The target is the auto-transporter adhesin head GIN domain-containing protein from Collinsella.

Target sequence: MLEGTYAVSAQTPVGSKRGEVTFSHGANGALRAVLNVRGLNIALSSARAEGDFFELSGTISHVLMGKVPFTCTGSVEGDRLIATARSGSVSISLSGMRKELSGRTA

Starting antibody Fv, with heavy (HC) and light (LC) chains each numbered sequentially: VH: EVQLVQSGAEVKKPGSSVKVSCKASGYIFTDFDIHWVRQAPGQGLEWIGEIDPEYGETKYNQKFKDRATLTVDKSTSTAYMELSSLRSEDTAVYYCARGVELLGLLLLDVWGQGTLVTVSS VL: DIQMTQSPSSVSASVGDRVTITCKASQSINNYLAWYQQKPGKSPKLLIYKALGRRSGVPSRFSDSGSGTDFTLTISSLQPEDFATYFCQQYWNLQMTFGGGTKVEIK

The two are predicted to dock like this:
């Protein structure tokens, strides 16, 4: 249900930002996640799921900020991802869609 | 080493247009937005707008929205700013700068050397 | 637009002096403020920034304080290389705005 690659975006006060998240499961059934955001190096320290709900924690290695801790909680309903990313007092709402190989969604 | 190298100084007549280039090197051009900021002689800094070089999306300061056009050429890692309907008060040094963002943070970490545009009556 | 009012517009100082520059926002920007240094004939250089509760790496003589609308940059013991113009910038929103600048001149 969670597994797959999602194109995600956030509307922030400073503009729209885009990225990808890929969910998979390791050999022991543990959730694995890979986050790809251009210009950022992201290392997860925790990834947990309960049904279609997920909770991620980790750090972002940022060219100016150094290592920045974050958490991200959210869920998937069908092909749609909804999440909130938090670091300190900053909170950003995210939305996304599961990626298709070559099709369009209407 | 990250660099932004701008085109040379220009002298323009009122009512004309100017196009300033900004060539990026030392990083992945499409990973960071390019911002444009100007500085009139002896004055502060004024933000003109930004462009996302991967998708070509732009945002403008409302003051410049009708006269400024930001573009990129991904094949040459070059950003452009065009300002039309020039007036004498547009005389300024125009800078490009790399925008660095994280969770609502927006800072300009690398700046071009600046391009003096003089609008003479 | 969020207006940034910077004062003083200039200050004359000697090497070793303490210099304080203020920046006032027309509305709360929390702590989303950065300082830039610009030497004559050069482009601005990012000097100090605060976000997510972190301090930036700068010479220890530079410090900043404030939250909400009122912010200061302090140079505790001015050095020859610190004679420059200093600008604040808010990054609370995309329509970023800068203070008018403070020129620190040799007395």
């Amino acid at each position: 249900m969670l597994e797959g690659t999602y194109a995600v975006s956030a509307q922030t006060p400073v503009g729209s930002k885009r990225g990808e998240v890929t969910f998979s499961h390791g050999a022991n059934g543990a959730l694995r996640a890979v986050l790809n955001v251009r210009g950022l190096n992201i290392a997860l320290s925790s990834a947990r799921a309960e049904g279609d709900f997920f909770e991620l924690s980790g750090t972002i290695s940022h060219v100016l900020m150094g290592k920045v801790p974050f958490t991200c909680t959210g869920s998937v309903e069908g092909d749609r991802l909804i999440a909130t990313a938090r670091s300190g007092s900053v909170s950003i709402s995210l939305s996304g869609m599961r990626k298709e190989l070559s099709g369009r969604t209407a | 080493e990250v660099q932004l190298v701008q085109s040379g100084a220009e002298v323009k007549k009122p009512g004309s247009s100017v196009k300033v280039s900004c060539k990026a090197s030392g990083y992945i051009f499409t990973d960071f937005d390019i911002h444009w900021v100007r500085q009139a002689p002896g004055q502060g800094l004024e933000w003109i707008g930004e462009i996302d070089p991967e998708y070509g999306e732009t945002k403008y300061n409302q003051k410049f929205k009708d006269r400024a056009t930001l573009t990129v050429d991904k094949s040459t890692s070059t950003a452009y700013m065009e300002l039309s309907s020039l007036r004498s008060e547009d005389t300024a040094v125009y800078y490009c700068a790399r925008g660095v963002e994280l969770l609502g943070l927006l800072l300009l970490d690398v700046w071009g050397q600046g391009t003096l545009v003089t609008v003479s009556s | 637009d969020i207006q940034m009012t910077q004062s003083p517009s200039s200050v004359s100082a000697s090497v070793g002096d303490r210099v304080t520059i203020t920046c006032k926002a027309s509305q709360s920007i929390n702590n989303y403020l950065a300082w830039y240094q610009q030497k004559p004939g050069k482009s601005p250089k990012l000097l100090i920034y605060k976000a997510l509760g972190r301090r930036s790496g700068v010479p220890s003589r530079f410090s900043d304080s404030g939250s909400g609308t009122d912010f200061t940059l302090t140079i505790s013991s001015l050095q020859p290389e610190d004679f420059a113009t200093y600008f604040c910038q808010q990054y609370w929103n995309l329509q970023m705005t800068f203070g008018g600048g403070t020129k620190v001149e040799i007395k």

Every structure and outcome here is computational: a prediction, not an assay, decides how each variant ranks.

## Round 1: Both CDR3 loops

HC L102S + HC L107W + LC W92V is a predicted loss against the starting design, our first baseline. In that design, HC Leu102 nestles among target Leu40, Ile60, His62 and Val68, HC Leu107 meets target Leu64, and LC Trp92 grazes target Pro13. The variant cannot be placed reliably on the target. Serine would leave a largely hydrophobic patch poorly covered, but any of the three swaps could contribute.

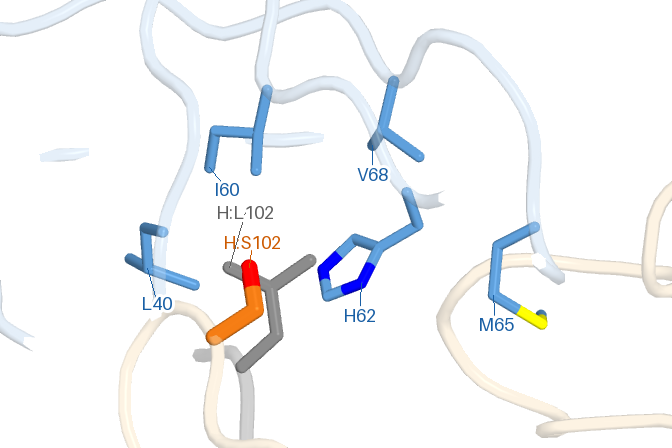
HC L102S beside target Leu40, Ile60, His62, Met65 and Val68, with the old side chain gray, the new one orange and target residues blue. In every panel, a dashed line is a polar contact in that particular model; a bond that most other predictions lack is treated as absent in the text.

## Round 2: A charge at HC 107

HC L107D scores below the baseline. The CDR-H3 leucine rests against target Leu64, and with aspartate there the modelled complex becomes uncertain. A carboxylate is costly to pull out of water, and a leucine neighbour probably offers nothing in return.

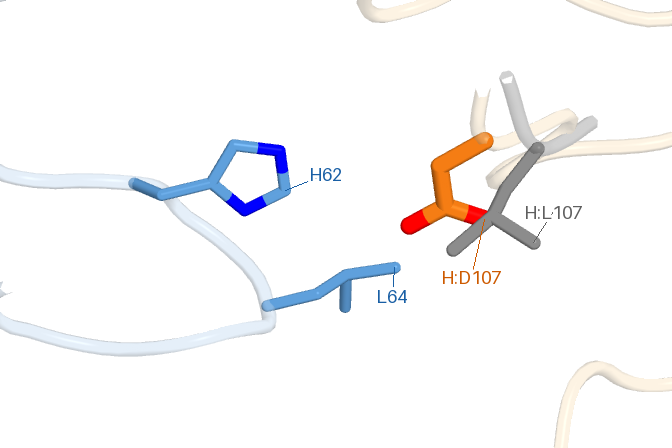
HC L107D with target His62 and Leu64.

## Round 3: The light-chain framework

With LC Y49R, predicted binding is reduced. Although a framework residue, LC Tyr49 lies against target Leu64 and Met65 and hydrogen-bonds to the Leu64 backbone. The arginine variant has no dependable arrangement to inspect, but a flexible, charged side chain plausibly covers this greasy loop less well than a ring.

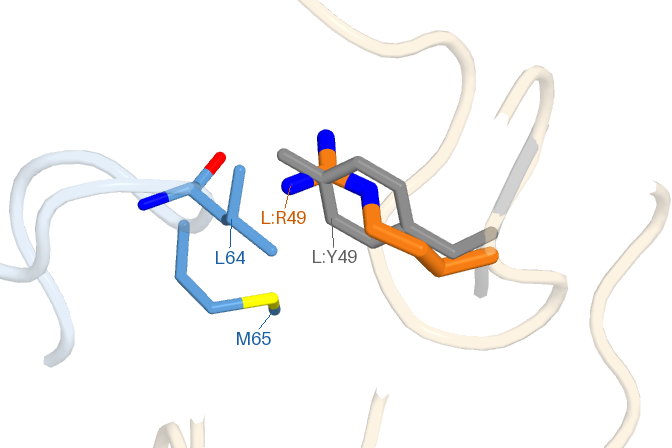
LC Y49R, overlaid on the baseline pose, with target Leu64 and Met65.

## Round 4: HC 32 and 104

Predicted affinity decreases with HC F32D + G104L. In the baseline, HC Phe32 of CDR-H1 only brushes target Gly39, as HC Gly104 of CDR-H3 does target Val14 and Ile92. Such light contacts do not explain the loss, and the variant's placement is uncertain. Either residue may help shape its loop, phenylalanine by filling space and glycine by allowing a tight turn.

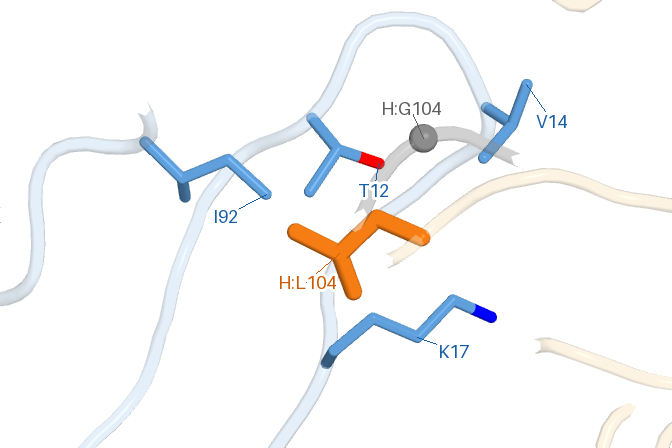
HC G104L, overlaid on the baseline pose, with target Thr12, Val14, Lys17 and Ile92.

## Round 5: An isomer at HC 105

HC L105I gives a large predicted gain and becomes the baseline. Both side chains sit against target Met65, while nearby HC Val100 loses its contact with target Val63, so the contacts leave the gain unexplained. Isoleucine branches closer to the backbone and may steady CDR-H3 while remaining a hydrophobic partner for methionine.

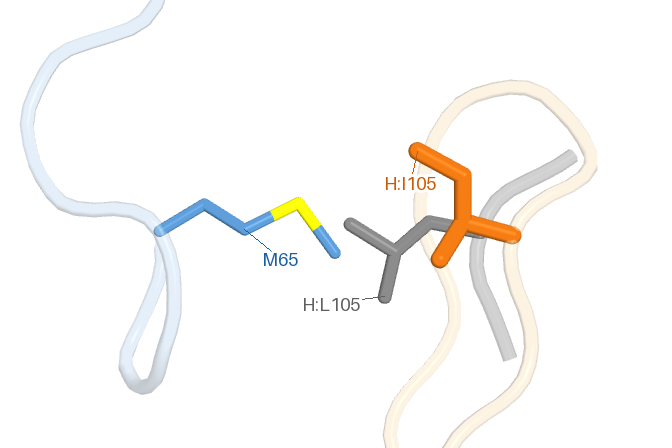
HC L105I with target Met65.

## Round 6: Three aromatic swaps

HC D31Y + HC E54Y + LC Y49W is predicted to be advantageous, and all three swaps are carried forward. HC Tyr31 in CDR-H1 still lies against target Arg38 and Gly39, though a backbone hydrogen bond to Arg38 disappears. HC Tyr54 in CDR-H2 leans on Arg38, as the glutamate did. LC Trp49 keeps the contact with target Leu64 but gives up tyrosine's hydrogen bond.

Broad rings can cover both arginine's flat guanidinium group and a leucine side chain, which may outweigh the missing bonds. The credit belongs to the set.

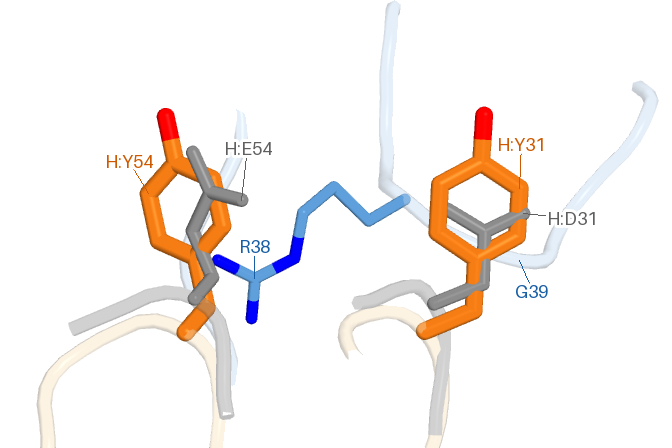
HC D31Y + E54Y with target Arg38 and Gly39.

## Round 7: Lysine at HC 102

HC L102K scores far below the baseline. The leucine is surrounded by target Leu40, Ile60, His62, Met65 and Val68, whereas the lysine variant finds no convincing fit. Burying a charge among these mostly nonpolar residues is probably expensive. Here a single swap shows what round 1 could only suggest: this position is sensitive.

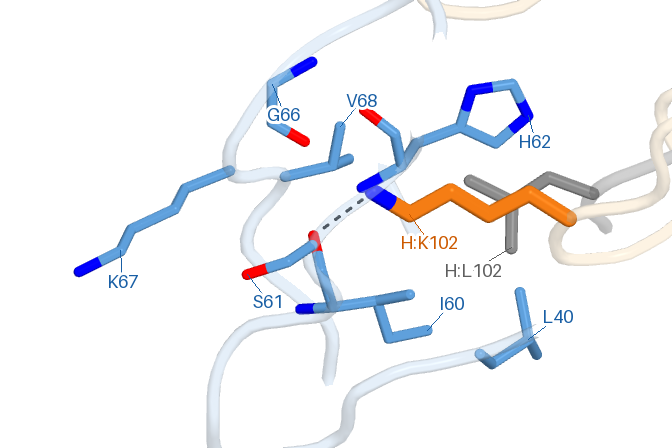
HC L102K with target Leu40, Ile60, His62, Val68 and neighbouring residues.

## Round 8: Tyrosine at LC 94

LC L94Y leaves predicted binding essentially unchanged, so the baseline keeps leucine. Either residue at this CDR-L3 position touches target Val14 and makes a main-chain hydrogen bond with the backbone of target Pro13. That bond uses no side-chain atoms, which may be why a larger residue is tolerated.

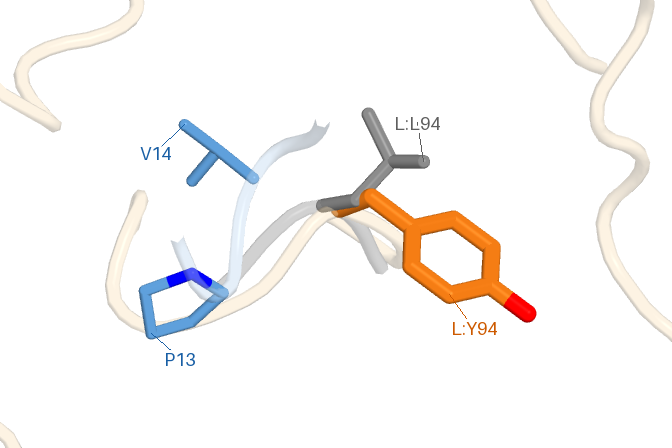
LC L94Y with target Pro13 and Val14.

## Round 9: HC 31 and 54

A large predicted loss follows HC Y31A + Y54Q. HC Ala31 makes a backbone hydrogen bond to target Arg38 but no longer covers Arg38 and Gly39, while HC Gln54 still touches Arg38. Removing both rings probably leaves the arginine less well enclosed, although the two effects cannot be separated.

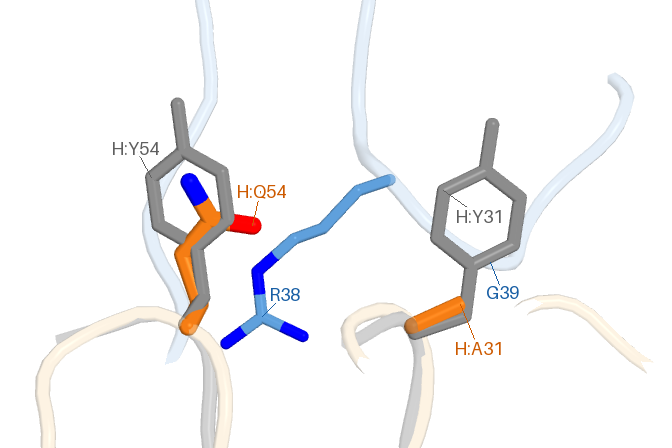
HC Y31A + Y54Q with target Arg38 and Gly39.

## Round 10: Two heavy-chain acids

HC D52Q + E101Y is predicted to be strongly damaging. In CDR-H2, HC Asp52 forms a salt bridge with target Arg38, and glutamine holds no lasting contact in its place. In CDR-H3, HC Tyr101 keeps the contact with target Val14 and the backbone hydrogen bond to target His62, and also reaches target Thr12 and Lys17.

Elsewhere, HC Asp33 gains a salt bridge to Lys17, and LC Trp49 and Leu52 meet target Met65. More contacts need not mean a better design: the lost Arg38 bridge may matter more than all these additions.

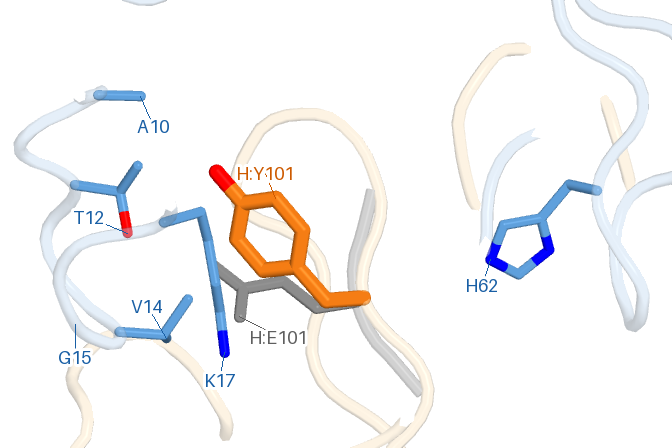
HC E101Y with target Thr12, Val14, Lys17, His62 and neighbouring residues.

## Round 11: HC 57 and 98

Predicted affinity decreases sharply with HC E57R + R98Y. HC Glu57 of CDR-H2 pairs with target Arg18, and the swap replaces that salt bridge with two positive charges close together. HC Arg98 only skims target Val63, and tyrosine there has no stable partner. The backbone hydrogen bond from HC Glu101 to target His62 also goes. Repulsion is the likeliest cause, though it is not isolated.

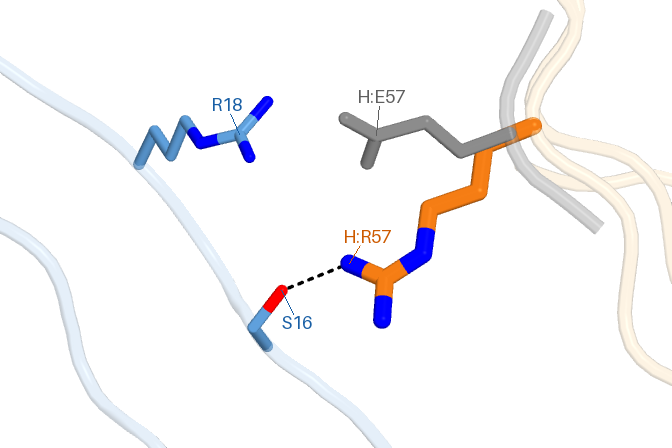
HC E57R with target Ser16 and Arg18.

## Round 12: CDR-H2, CDR-H3 and CDR-L3

HC Y54N + HC L103I + LC Y91N scores far below the baseline. Beforehand, HC Tyr54 lies against target Arg38, HC Leu103 meets target Ile92, and LC Tyr91 just reaches target Val14. The new complex is too uncertain to read. Losing two rings or changing the branching at HC 103 could each be responsible, so the leucine-to-isoleucine gain of round 5 should not be assumed to transfer.

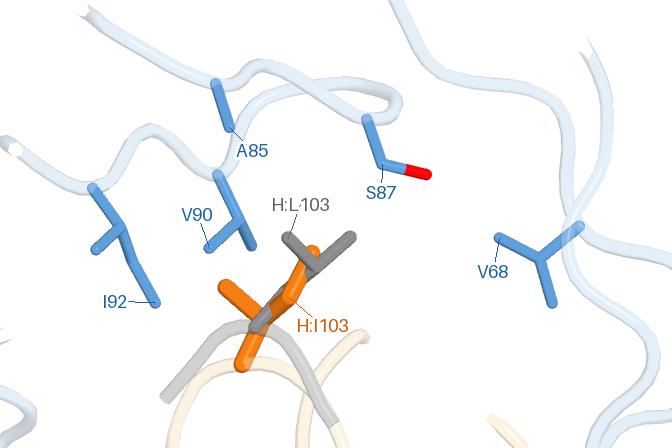
HC L103I with target Val68, Ala85, Ser87, Val90 and Ile92.

## Round 13: Three tyrosines

With HC Y31D + HC Y55M + LC Y32L, predicted binding is greatly reduced. HC Asp31 touches target Gly39 but not Arg38, HC Met55 barely reaches the target Arg18 that tyrosine covered, and LC Leu32 loses a glancing contact with target Val90. LC Leu46 also parts from target Leu64.

New contacts fail to compensate: HC Val100 with target Val63, LC Tyr91 with target Val14, and a salt bridge from HC Glu101 to target Lys17. Thinner packing around both target arginines is one possible reason.

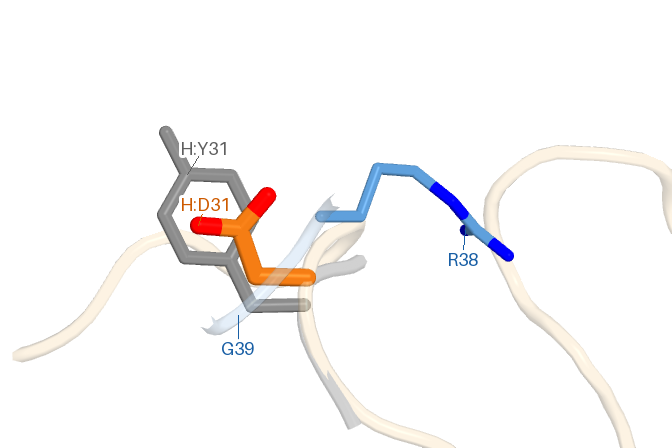
HC Y31D with target Arg38 and Gly39.

## Round 14: HC 31, 54 and 55

HC Y31W + Y54Q + Y55D is a predicted loss. HC Trp31 preserves the contacts with target Arg38 and Gly39, HC Gln54 adds a hydrogen bond to Arg38, and HC Asp55 trades ring packing on target Arg18 for a salt bridge. These look like reasonable exchanges, but polar bonds must compete with water, and the rings at HC 54 and 55 may be worth more.

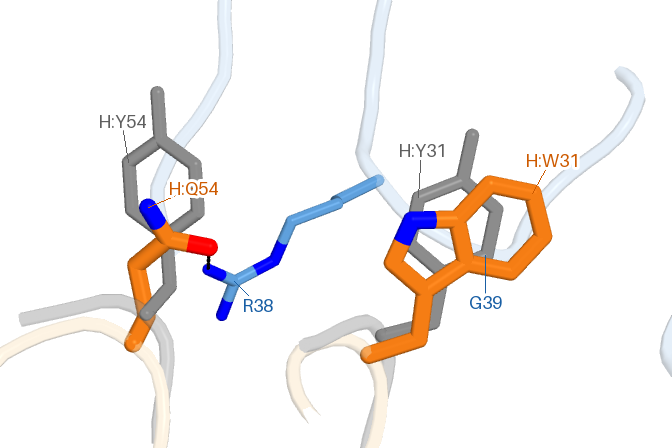
HC Y31W + Y54Q with target Arg38 and Gly39.

## Round 15: HC 31 and 103

Predicted binding is improved by HC Y31D + L103F, which becomes the baseline. Where HC Leu103 met only target Ile92, phenylalanine spreads across target Ile60, Phe70, Ala85, Arg86, Ser87, Val90, Ser91 and Ile92, all in strands. HC Asp31, the starting residue, this time keeps both target Arg38 and Gly39 in contact.

The ring appears to fill a partly hydrophobic hollow that leucine could not, though neither swap is tested alone. The result also cautions against blaming Y31D alone for round 13.

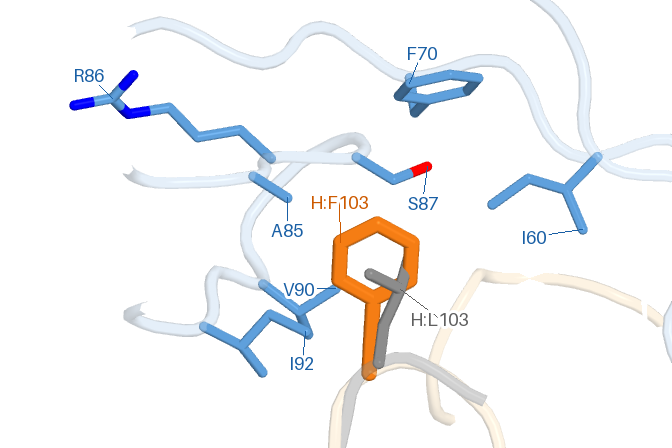
HC L103F with target Ile60, Phe70, Ala85, Arg86, Ser87, Val90 and Ile92.

## Round 16: HC 57 and LC 94

HC E57T + LC L94G brings a large predicted loss. Threonine gives up the salt bridge to target Arg18. Glycine loses both the contact with target Val14 and the backbone hydrogen bond to target Pro13, perhaps because a more flexible loop no longer holds its main chain in place. HC Phe103 also slips away from target Ile60, while HC Val100 regains target Val63.

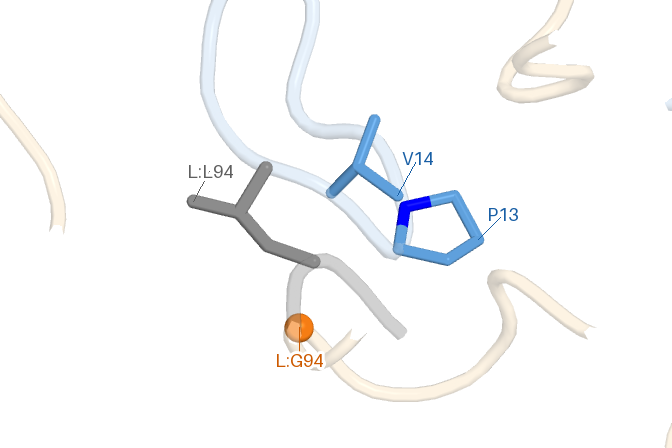
LC L94G with target Pro13 and Val14.

## The final design

The best design is the baseline from round 15. It scores far above the start, has a confidently predicted interface, and differs from the start by HC E54Y + HC L103F + HC L105I + LC Y49W.

Final sequence: VH: EVQLVQSGAEVKKPGSSVKVSCKASGYIFTDFDIHWVRQAPGQGLEWIGEIDPYYGETKYNQKFKDRATLTVDKSTSTAYMELSSLRSEDTAVYYCARGVELFGILLLDVWGQGTLVTVSS VL: DIQMTQSPSSVSASVGDRVTITCKASQSINNYLAWYQQKPGKSPKLLIWKALGRRSGVPSRFSDSGSGTDFTLTISSLQPEDFATYFCQQYWNLQMTFGGGTKVEIK

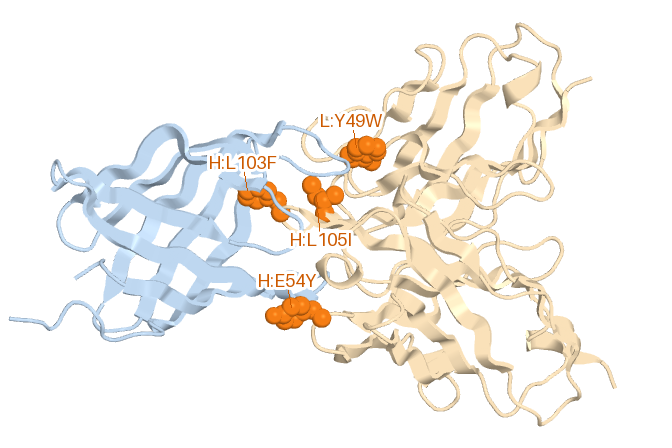
The whole final complex, with the target pale blue, the binder pale orange and the side chains that differ from the start as orange spheres.

## What this target wants

The predictions favor a hydrophobic CDR-H3 with closely matched shapes: leucine at HC 102 among target Leu40, Ile60 and Val68, phenylalanine at HC 103 against the strands around target Phe70 and Ile92, and isoleucine at HC 105 beside target Met65. Target Leu64 is best covered by nonpolar or aromatic residues, here HC Leu107 and LC Trp49.

Each of the two main target arginines appears to prefer an acid together with a ring: HC Asp52 and Tyr54 for Arg38, and HC Glu57 and Tyr55 for Arg18. This pattern is inferred from combined swaps. HC 31 can accommodate aspartate or tyrosine, and at LC 94 either leucine or tyrosine covers target Val14 while preserving the backbone bond to target Pro13.

The clearest things to avoid are the charges tested singly at hydrophobic contacts: lysine at HC 102, aspartate at HC 107 and arginine at LC 49. Less directly, the predictions argue against removing the acids at HC 52 and 57, exchanging the CDR-H2 rings for small polar residues, and placing glycine at LC 94.